# Designing a minibinder against a bacterial core-binding domain

A leucine on one of the target's helices lay among the hydrophobic side chains of the starting binder, within reach of both its long helices. The target was a bacterial core-binding (CB) domain-containing protein, and the binder was a 90-residue miniprotein.

Target sequence: MSKPKLLDQMRDAIRVRHYSMRTEEAYVYWIKRFIFYHEKRHPLHMGEQEVSKFLSHLAVEGKVSASTQNQALSALLFLYQEVLKQELNWINNVKRAKKPSHSPLGH

Starting binder: DAEEDDEILFILILLIFRVWNMINKLKREGGSEENEKIIKILRKIKSKLMDMIFELAQKDIEKNYDPDEAKDPEEMKDLDDLDDLDDLEQ

Computed backbone of the complex, before any changes:
Amino acid sequence: MSKPKLLDQMRDAIRVRHYSMRTEEAYVYWIKRFIFYHEKRHPLHMGEQEVSKFLSHLAVEGKVSASTQNQALSALLFLYQEVLKQELNWINNVKRAKKPSHSPLGH
Amino acid sequence: DAEEDDEILFILILLIFRVWNMINKLKREGGSEENEKIIKILRKIKSKLMDMIFELAQKDIEKNYDPDEAKDPEEMKDLDDLDDLDDLEQ
Repeated sequence: MSKPKLLDQMRDAIRVRHYSMRTEEAYVYWIKRFIFYHEKRHPLHMGEQEVSKFLSHLAVEGKVSASTQNQALSALLFLYQEVLKQELNWINNVKRAKKPSHSPLGH
Repeated sequence: DAEEDDEILFILILLIFRVWNMINKLKREGGSEENEKIIKILRKIKSKLMDMIFELAQKDIEKNYDPDEAKDPEEMKDLDDLDDLDDLEQ
């Protein structure tokens, strides 16, 4: 029995939920970036440490917006939760991307 | 507001990891009936948080994502052909 391709599984899971083509393209893009950043390691052999490192890299070296970092994070959550069925247990060391600040709260 | 949605999304993501940590702590404490009931409630909360996260993420992508800017570099095109990424371990 042949194994389906990982990215085909990702696309199928997105389509079953009736997400847009734009969401499908964005999520697949971020998964490819994640895999390539970690030297093409299989996501089943990666976990919360690799996710945290990639997201921090986007913020610090890639200087992406908070919105862009969130897109990458949501794509990775979808991969592990919906495709691989693997729970990430700990991801609280992510360096947050610079948010645009105009908050009036000042708390 | 897009900036508020970004903050809400990040807060929801932090909450889901706290829920995951709570579930794992209860599993380590052993299988009391009360812990199992709490775990079931936490799993329902996790499911609702995931739905909220993906709903907000789609809203953000529809507004901010440009597919022409996200086209694959040449070196990543071979990732589409992988049957299983375990084939990359060589």

All structures and outcomes here came from computational prediction, and none was tested experimentally.

That leucine was the target's L77. The binder's first helix ran past it, from the target's S67 to the loop around W90. Its second helix reached the target's Y19 and T23, while its short third helix and acidic tail lay by the target's K32 and F36.

Each candidate carried one or two swaps and was compared with the reference, the best design so far, initially the starting binder.

## F17L and E75D

The binder's F17, in helix 1, lay against the target's L77, L88, W90 and I91, while its E75, in helix 3, touched the target's F36. Shortening both was computed to be neutral, and the reference stayed. The leucine kept W90 and I91, and the aspartate kept F36, suggesting that smaller side chains of similar chemistry sufficed.

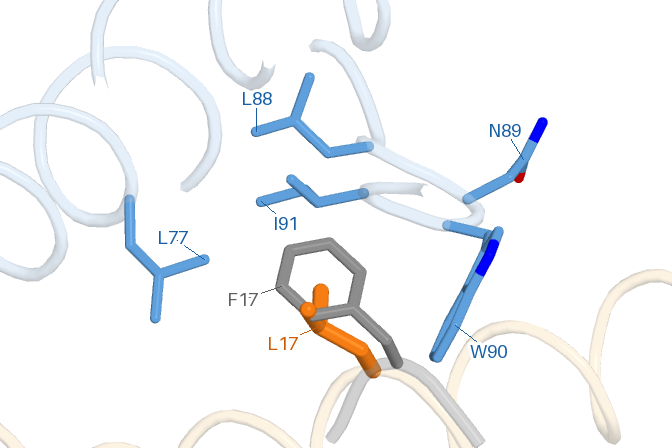
F17L beside the target's L77, L88, W90 and I91, with the old side chain gray, the new one orange and target residues blue. Dashes in these pictures mark polar contacts in a single prediction; the text goes by what most predictions agree on, which may be fewer bonds.

## M76A and D83G

In helix 3, the binder's M76 rested on the target's K32, R33 and F36; its tail residue D83 only grazed the target's N-terminus. Predicted binding was essentially unchanged. Alanine held no lasting contact, and glycine brushed the target's L7. The binder's K27 and R43 gained salt bridges to the target's E87, which may have offset the lost packing.

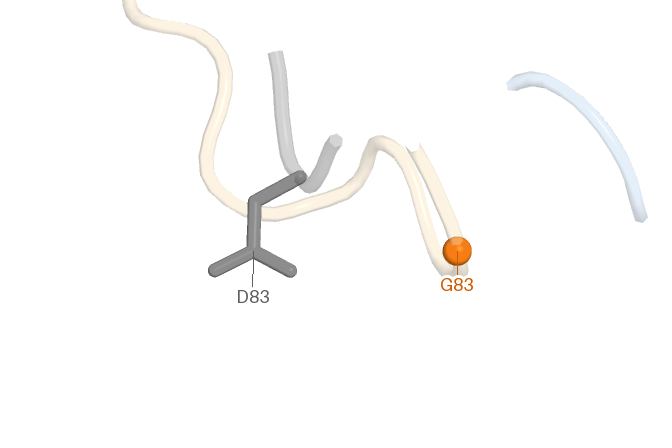
D83G, with the old binder overlaid on the new pose and no target residue near enough to draw.

## Q58E

The binder's Q58, in helix 2, leaned on the target's Y19. The glutamate candidate was predicted to bind about as well as the reference. It kept Y19 and added hydrogen bonds to the target's T23 and S20 backbone. Those bonds may only have repaid the cost of taking a charged group out of water.

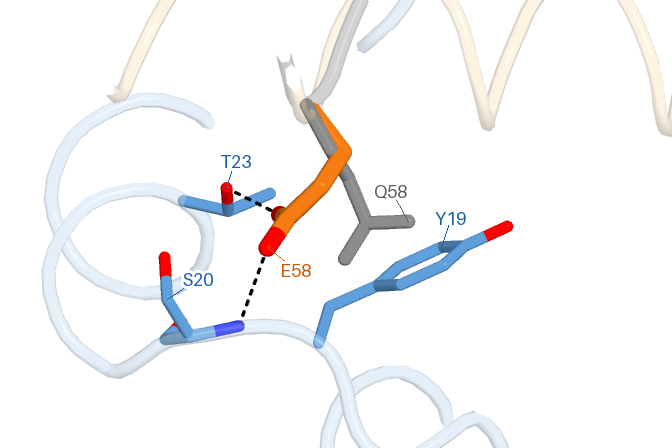
Q58E with the target's Y19, S20 and T23.

## D6A and D72N

Early in helix 1, the binder's D6 touched the target's S67 and hydrogen-bonded through its backbone to N70. The binder's loop residue D72 formed a salt bridge with the target's K32. Removing both charges was computed to make little difference. The alanine's backbone bonded to the target's N70 and R96, which needed no particular side chain. The asparagine merely skimmed the target's Y29, so the bridge seemed dispensable.

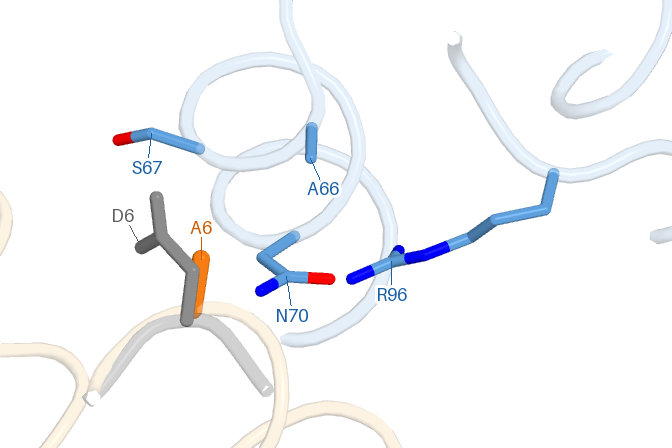
D6A near the target's A66, S67, N70 and R96.

## Q58K and L88D

Here the binder's Q58, against the target's Y19, became lysine, and the binder's L88, a tail residue grazing the target's K40, became aspartate. The pair was computed to be neutral. Lysine still lay on Y19, and aspartate hardly reached the target's K3. Position 58 had now accepted either charge, perhaps because all three side chains offered methylene groups to the tyrosine ring.

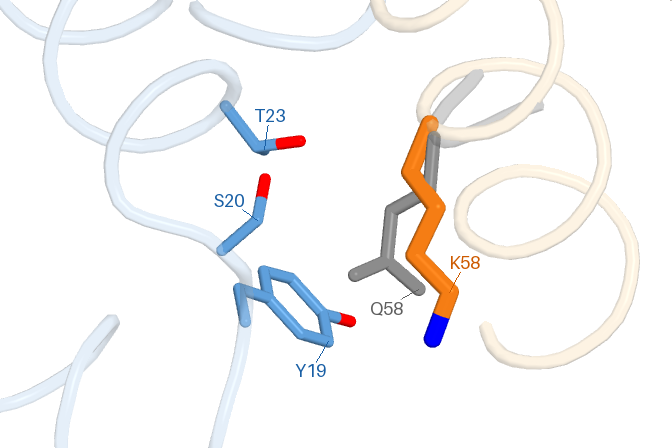
Q58K alongside the target's Y19, S20 and T23.

## A57W

The binder's A57, in helix 2, made only glancing contact with the target's Y27 and S74. Tryptophan there was predicted to bind worse and was dropped. Its ring packed against the target's L73, S74 and L77, but the binder's I13 and I53 both lost L77. The bulky ring probably displaced existing packing at the center of the interface.

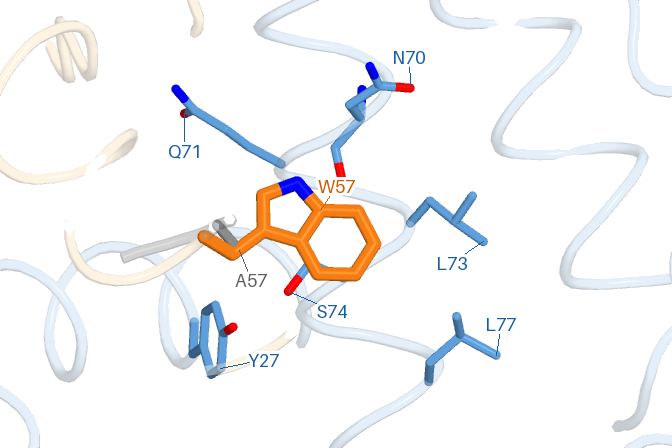
A57W among the target's Y27, L73, S74 and L77.

## E3Y

Near the start of helix 1, the binder's E3 just reached the target's P100. A swap to tyrosine left predicted binding about level. The ring only brushed the target's K99, apparently finding no surface to settle on at this edge.

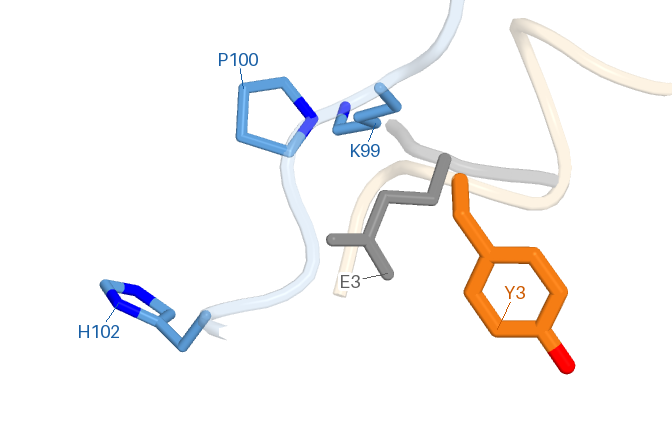
E3Y near the target's K99, P100 and H102.

## P67V

The binder's P67, in the loop after helix 2, had no consistent target contact. Valine was computed to be neither favorable nor unfavorable. It lightly touched the target's W30 and Q71, probably burying too little surface to matter.

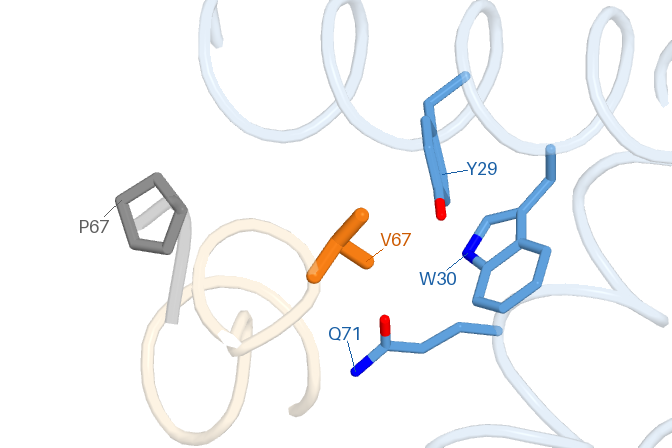
P67V with the target's Y29, W30 and Q71, the old binder overlaid on the new pose.

## I53L and D80N

The binder's I53, in helix 2, packed against the target's L77, and its D80, in helix 3, formed salt bridges with the target's R11 and K32. This candidate was predicted to bind much like the reference. Leucine only grazed the target's S74 and L77, and asparagine lost both bridges. New polar contacts, from the binder's R43 to the target's E87 and the binder's E55 to the target's Y19, may have compensated.

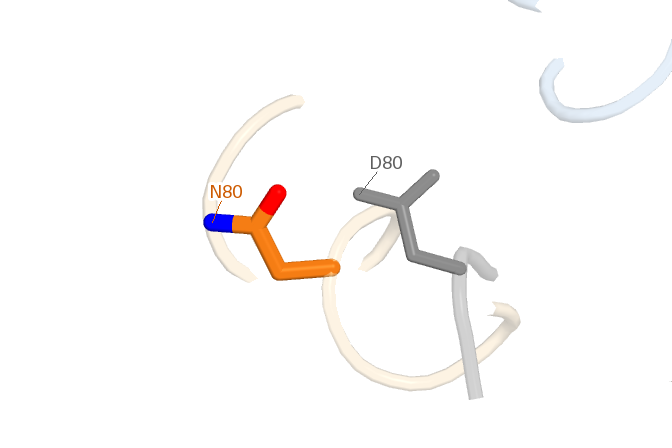
D80N, with the old binder superimposed on the new pose and no target residue in drawing range.

## D83P

The binder's tail residue D83 skimmed the target's K3 through L6. Proline was computed to have no appreciable effect. It made no persistent contact, consistent with a position that contributed little as either aspartate or glycine.

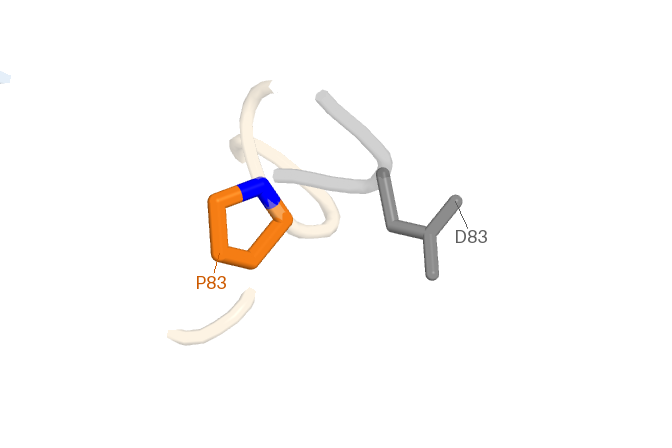
D83P, with the old binder laid over the new pose and no target residue close enough to show.

## N21L

In helix 1, the binder's N21 sat at the fringe of the target's N89 and W90. With leucine, the binding prediction hardly moved. The new side chain found no stable partner, so its hydrophobic surface presumably went unused.

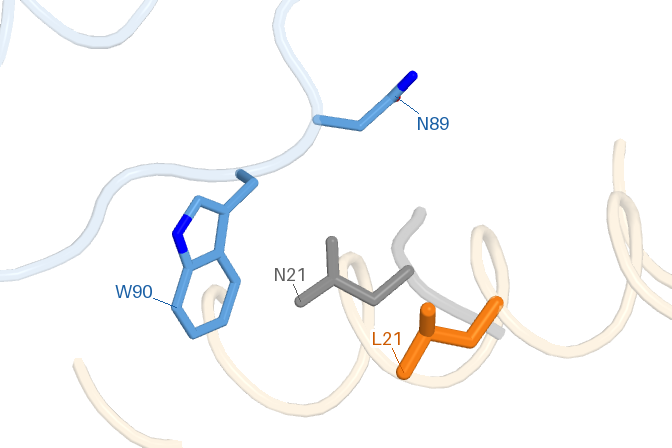
N21L beside the target's N89 and W90.

## F54K

The binder's F54, in helix 2, nestled against the target's Y19, L77 and F78. The lysine candidate was predicted to bind better and became the reference.

K54 gave up the target's L77 and F78, kept Y19, and hydrogen-bonded to the backbone of the target's R17. Lysine can lay its carbon chain along a ring while its amino group reaches a backbone carbonyl, which probably suited this partly polar spot. Contacts also shifted elsewhere: the binder's W20 gained the target's Q86, and the binder's N24 packed against the target's E87.

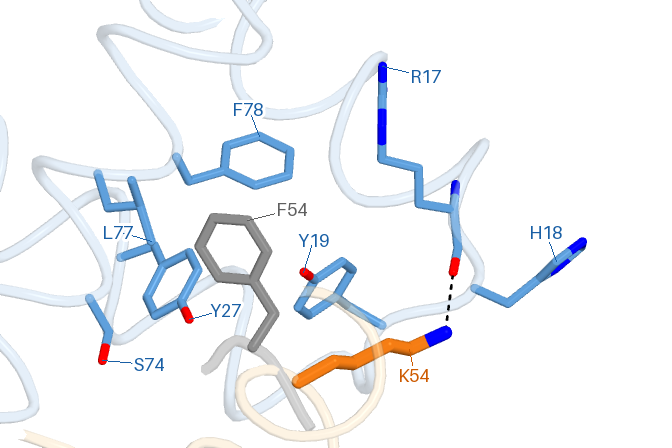
F54K with the target's R17, Y19, L77 and F78.

## E89Q

Near the end of the tail, the binder's E89 formed a salt bridge with the target's K3. Against the new reference, glutamine was computed to be neutral. The contact disappeared, suggesting that an exposed ion pair between two chain ends was worth little.

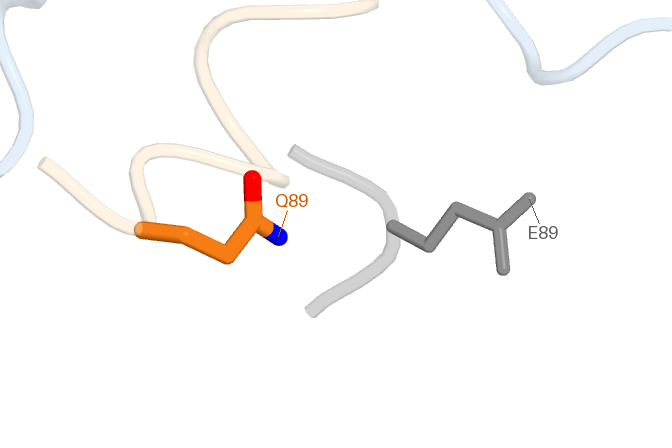
E89Q, with the old binder overlaid on the new pose and no target residue nearby to draw.

## M76K

The binder's M76, lying on the target's K32, R33 and F36, now became lysine. Predicted binding stayed about the same. Lysine made no sustained contact, plausibly avoiding the positive charges, while the binder's E75 formed a salt bridge with the target's R33. As with alanine, the methionine's packing appeared replaceable.

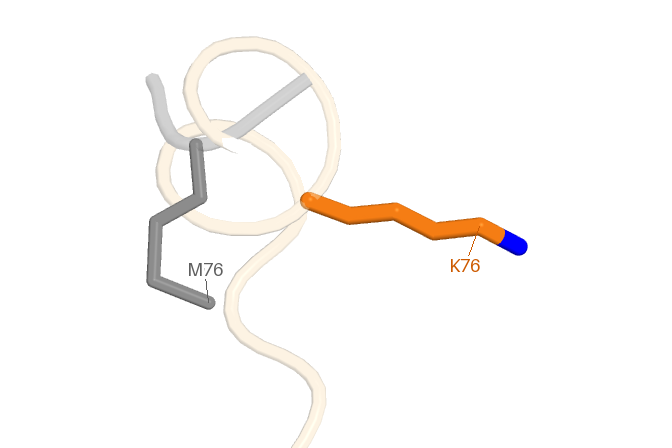
M76K, with the old binder superimposed on the new pose and no target residue close enough to include.

## K54A and D60E

Both swaps fell in helix 2. The binder's K54 bonded to the target's R17 backbone and lay on Y19; its D60 hydrogen-bonded to the target's S67 and Q71. Together the swaps were computed to be unfavorable and were not kept. Alanine still touched Y19 and glutamate touched S67, but neither retained the hydrogen bonds. The binder's I53 also lost the target's L77. The missing bonds were a likely cause, though the cost could not be assigned to either swap.

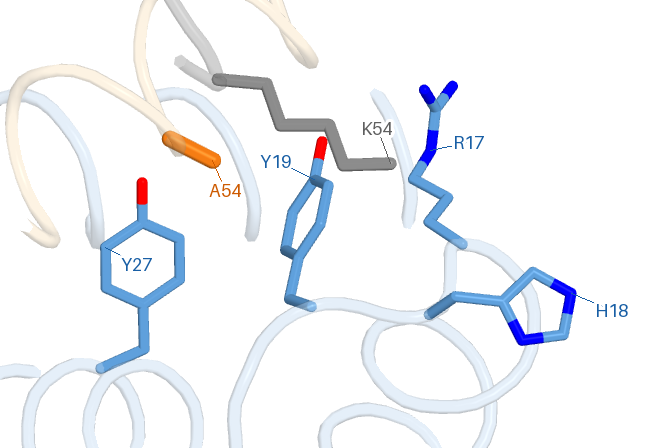
K54A near the target's R17, H18, Y19 and Y27.

## D78M

In helix 3, the binder's D78 paired with the target's K40 in a salt bridge. Methionine was predicted to bind no better or worse. It settled on the target's F36 as the binder's E75 left that ring, so the changes may have cancelled out.

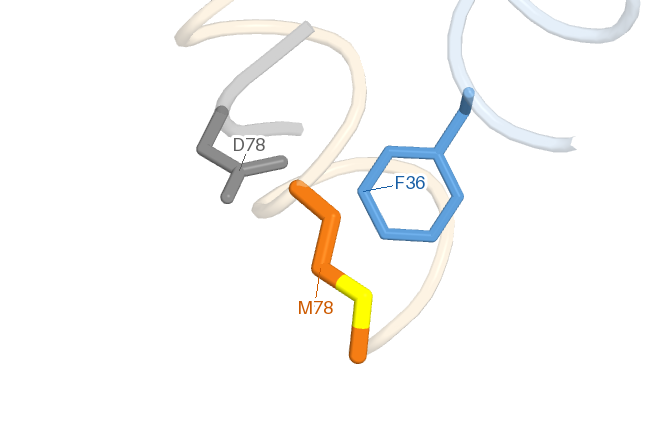
D78M beside the target's F36, with the old binder overlaid on the new pose.

## K54L and E62D

The binder's K54 contacted the target's R17 backbone and Y19, while its E62, late in helix 2, hydrogen-bonded to the target's S20 and packed against R22. This candidate was predicted to bind far worse, and the reference stayed.

Leucine lay against the target's Y19 and F78 but could not bond to R17. Aspartate kept S20 and lost R22, and the binder's I13 came away from the target's S74 and L77. Like phenylalanine and alanine, leucine lacked lysine's polar tip, which fitted a role for that bond. However, E62D could have accounted for much of the drop.

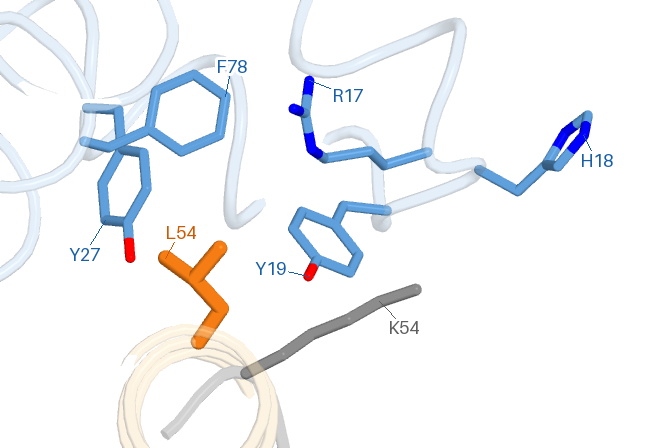
K54L with the target's R17, Y19, Y27 and F78.

## D60N and L82G

The binder's D60 hydrogen-bonded to the target's S67 and Q71, and its tail residue L82 rested on the target's I35. The pair was computed to be favorable, and this candidate, still carrying K54, became the reference.

Asparagine packed against the target's S67 and bonded to its backbone, while glycine only brushed the target's K5. The binder's D6 gained a hydrogen bond to S67, and its L14 and R18 gained the target's W90. An amide can donate hydrogen bonds and is easier to bury than a carboxylate, which may have helped. Glycine might instead have let the tail relax; neither swap was tested alone.

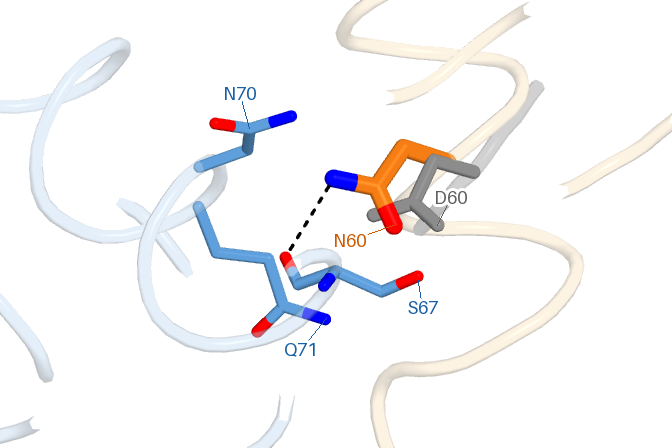
D60N by the target's S67, N70 and Q71.

## F17L and W20Q

In helix 1, the binder's F17 touched the target's L77, L88 and I91, and its W20 spread across the target's Y80, Q81 and K85 through E87. Replacing both rings was computed to be roughly neutral, so neither swap was kept. Leucine retained phenylalanine's partners, whereas glutamine scarcely reached the target's Q81. The contacts did not explain why losing so much packing cost so little.

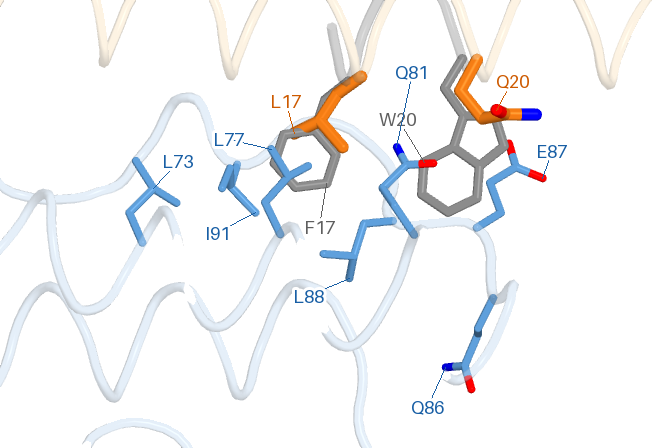
F17L and W20Q with the target's L77, Q81, E87, L88 and I91.

## The design carrying F54K, D60N and L82G

The best design overall carried these three swaps. It was predicted to bind far better than the starting binder, with a confidently modelled interface.

Final binder: DAEEDDEILFILILLIFRVWNMINKLKREGGSEENEKIIKILRKIKSKLMDMIKELAQKNIEKNYDPDEAKDPEEMKDLDDGDDLDDLEQ

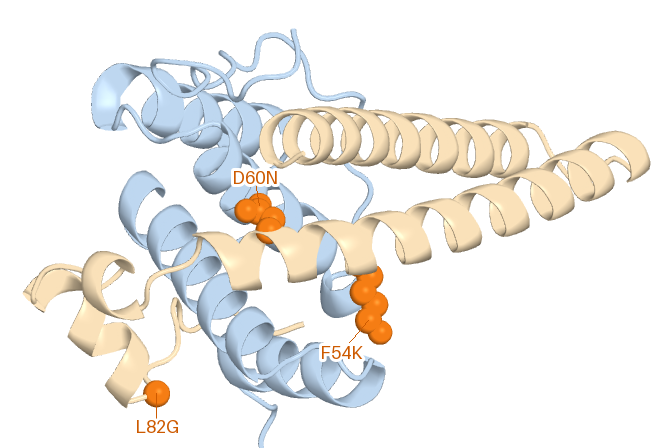
The whole final complex, with the target pale blue, the binder pale orange and side chains that differ from the start as orange spheres.

## What the predictions favored

The predictions favored a hydrophobic center, with binder positions 10, 13, 16, 17 and 53 covering the patch formed by the target's L73, L77, L88 and I91. Leucine served as well as phenylalanine at 17. The binder's I61, never varied, packed near the target's T23, A26 and Y27.

Beside that center, they favored polar groups that reached the target's backbone: lysine at binder position 54 for the target's R17, and asparagine at 60 for the target's S67, the latter supported only together with glycine at 82. Binder position 58 accepted long polar side chains of either charge, and helix 3 and the tail tolerated losing salt bridges or packing.

The changes to avoid, by these predictions, were tryptophan's bulk at binder position 57 and the pairings of K54A with D60E and, above all, K54L with E62D.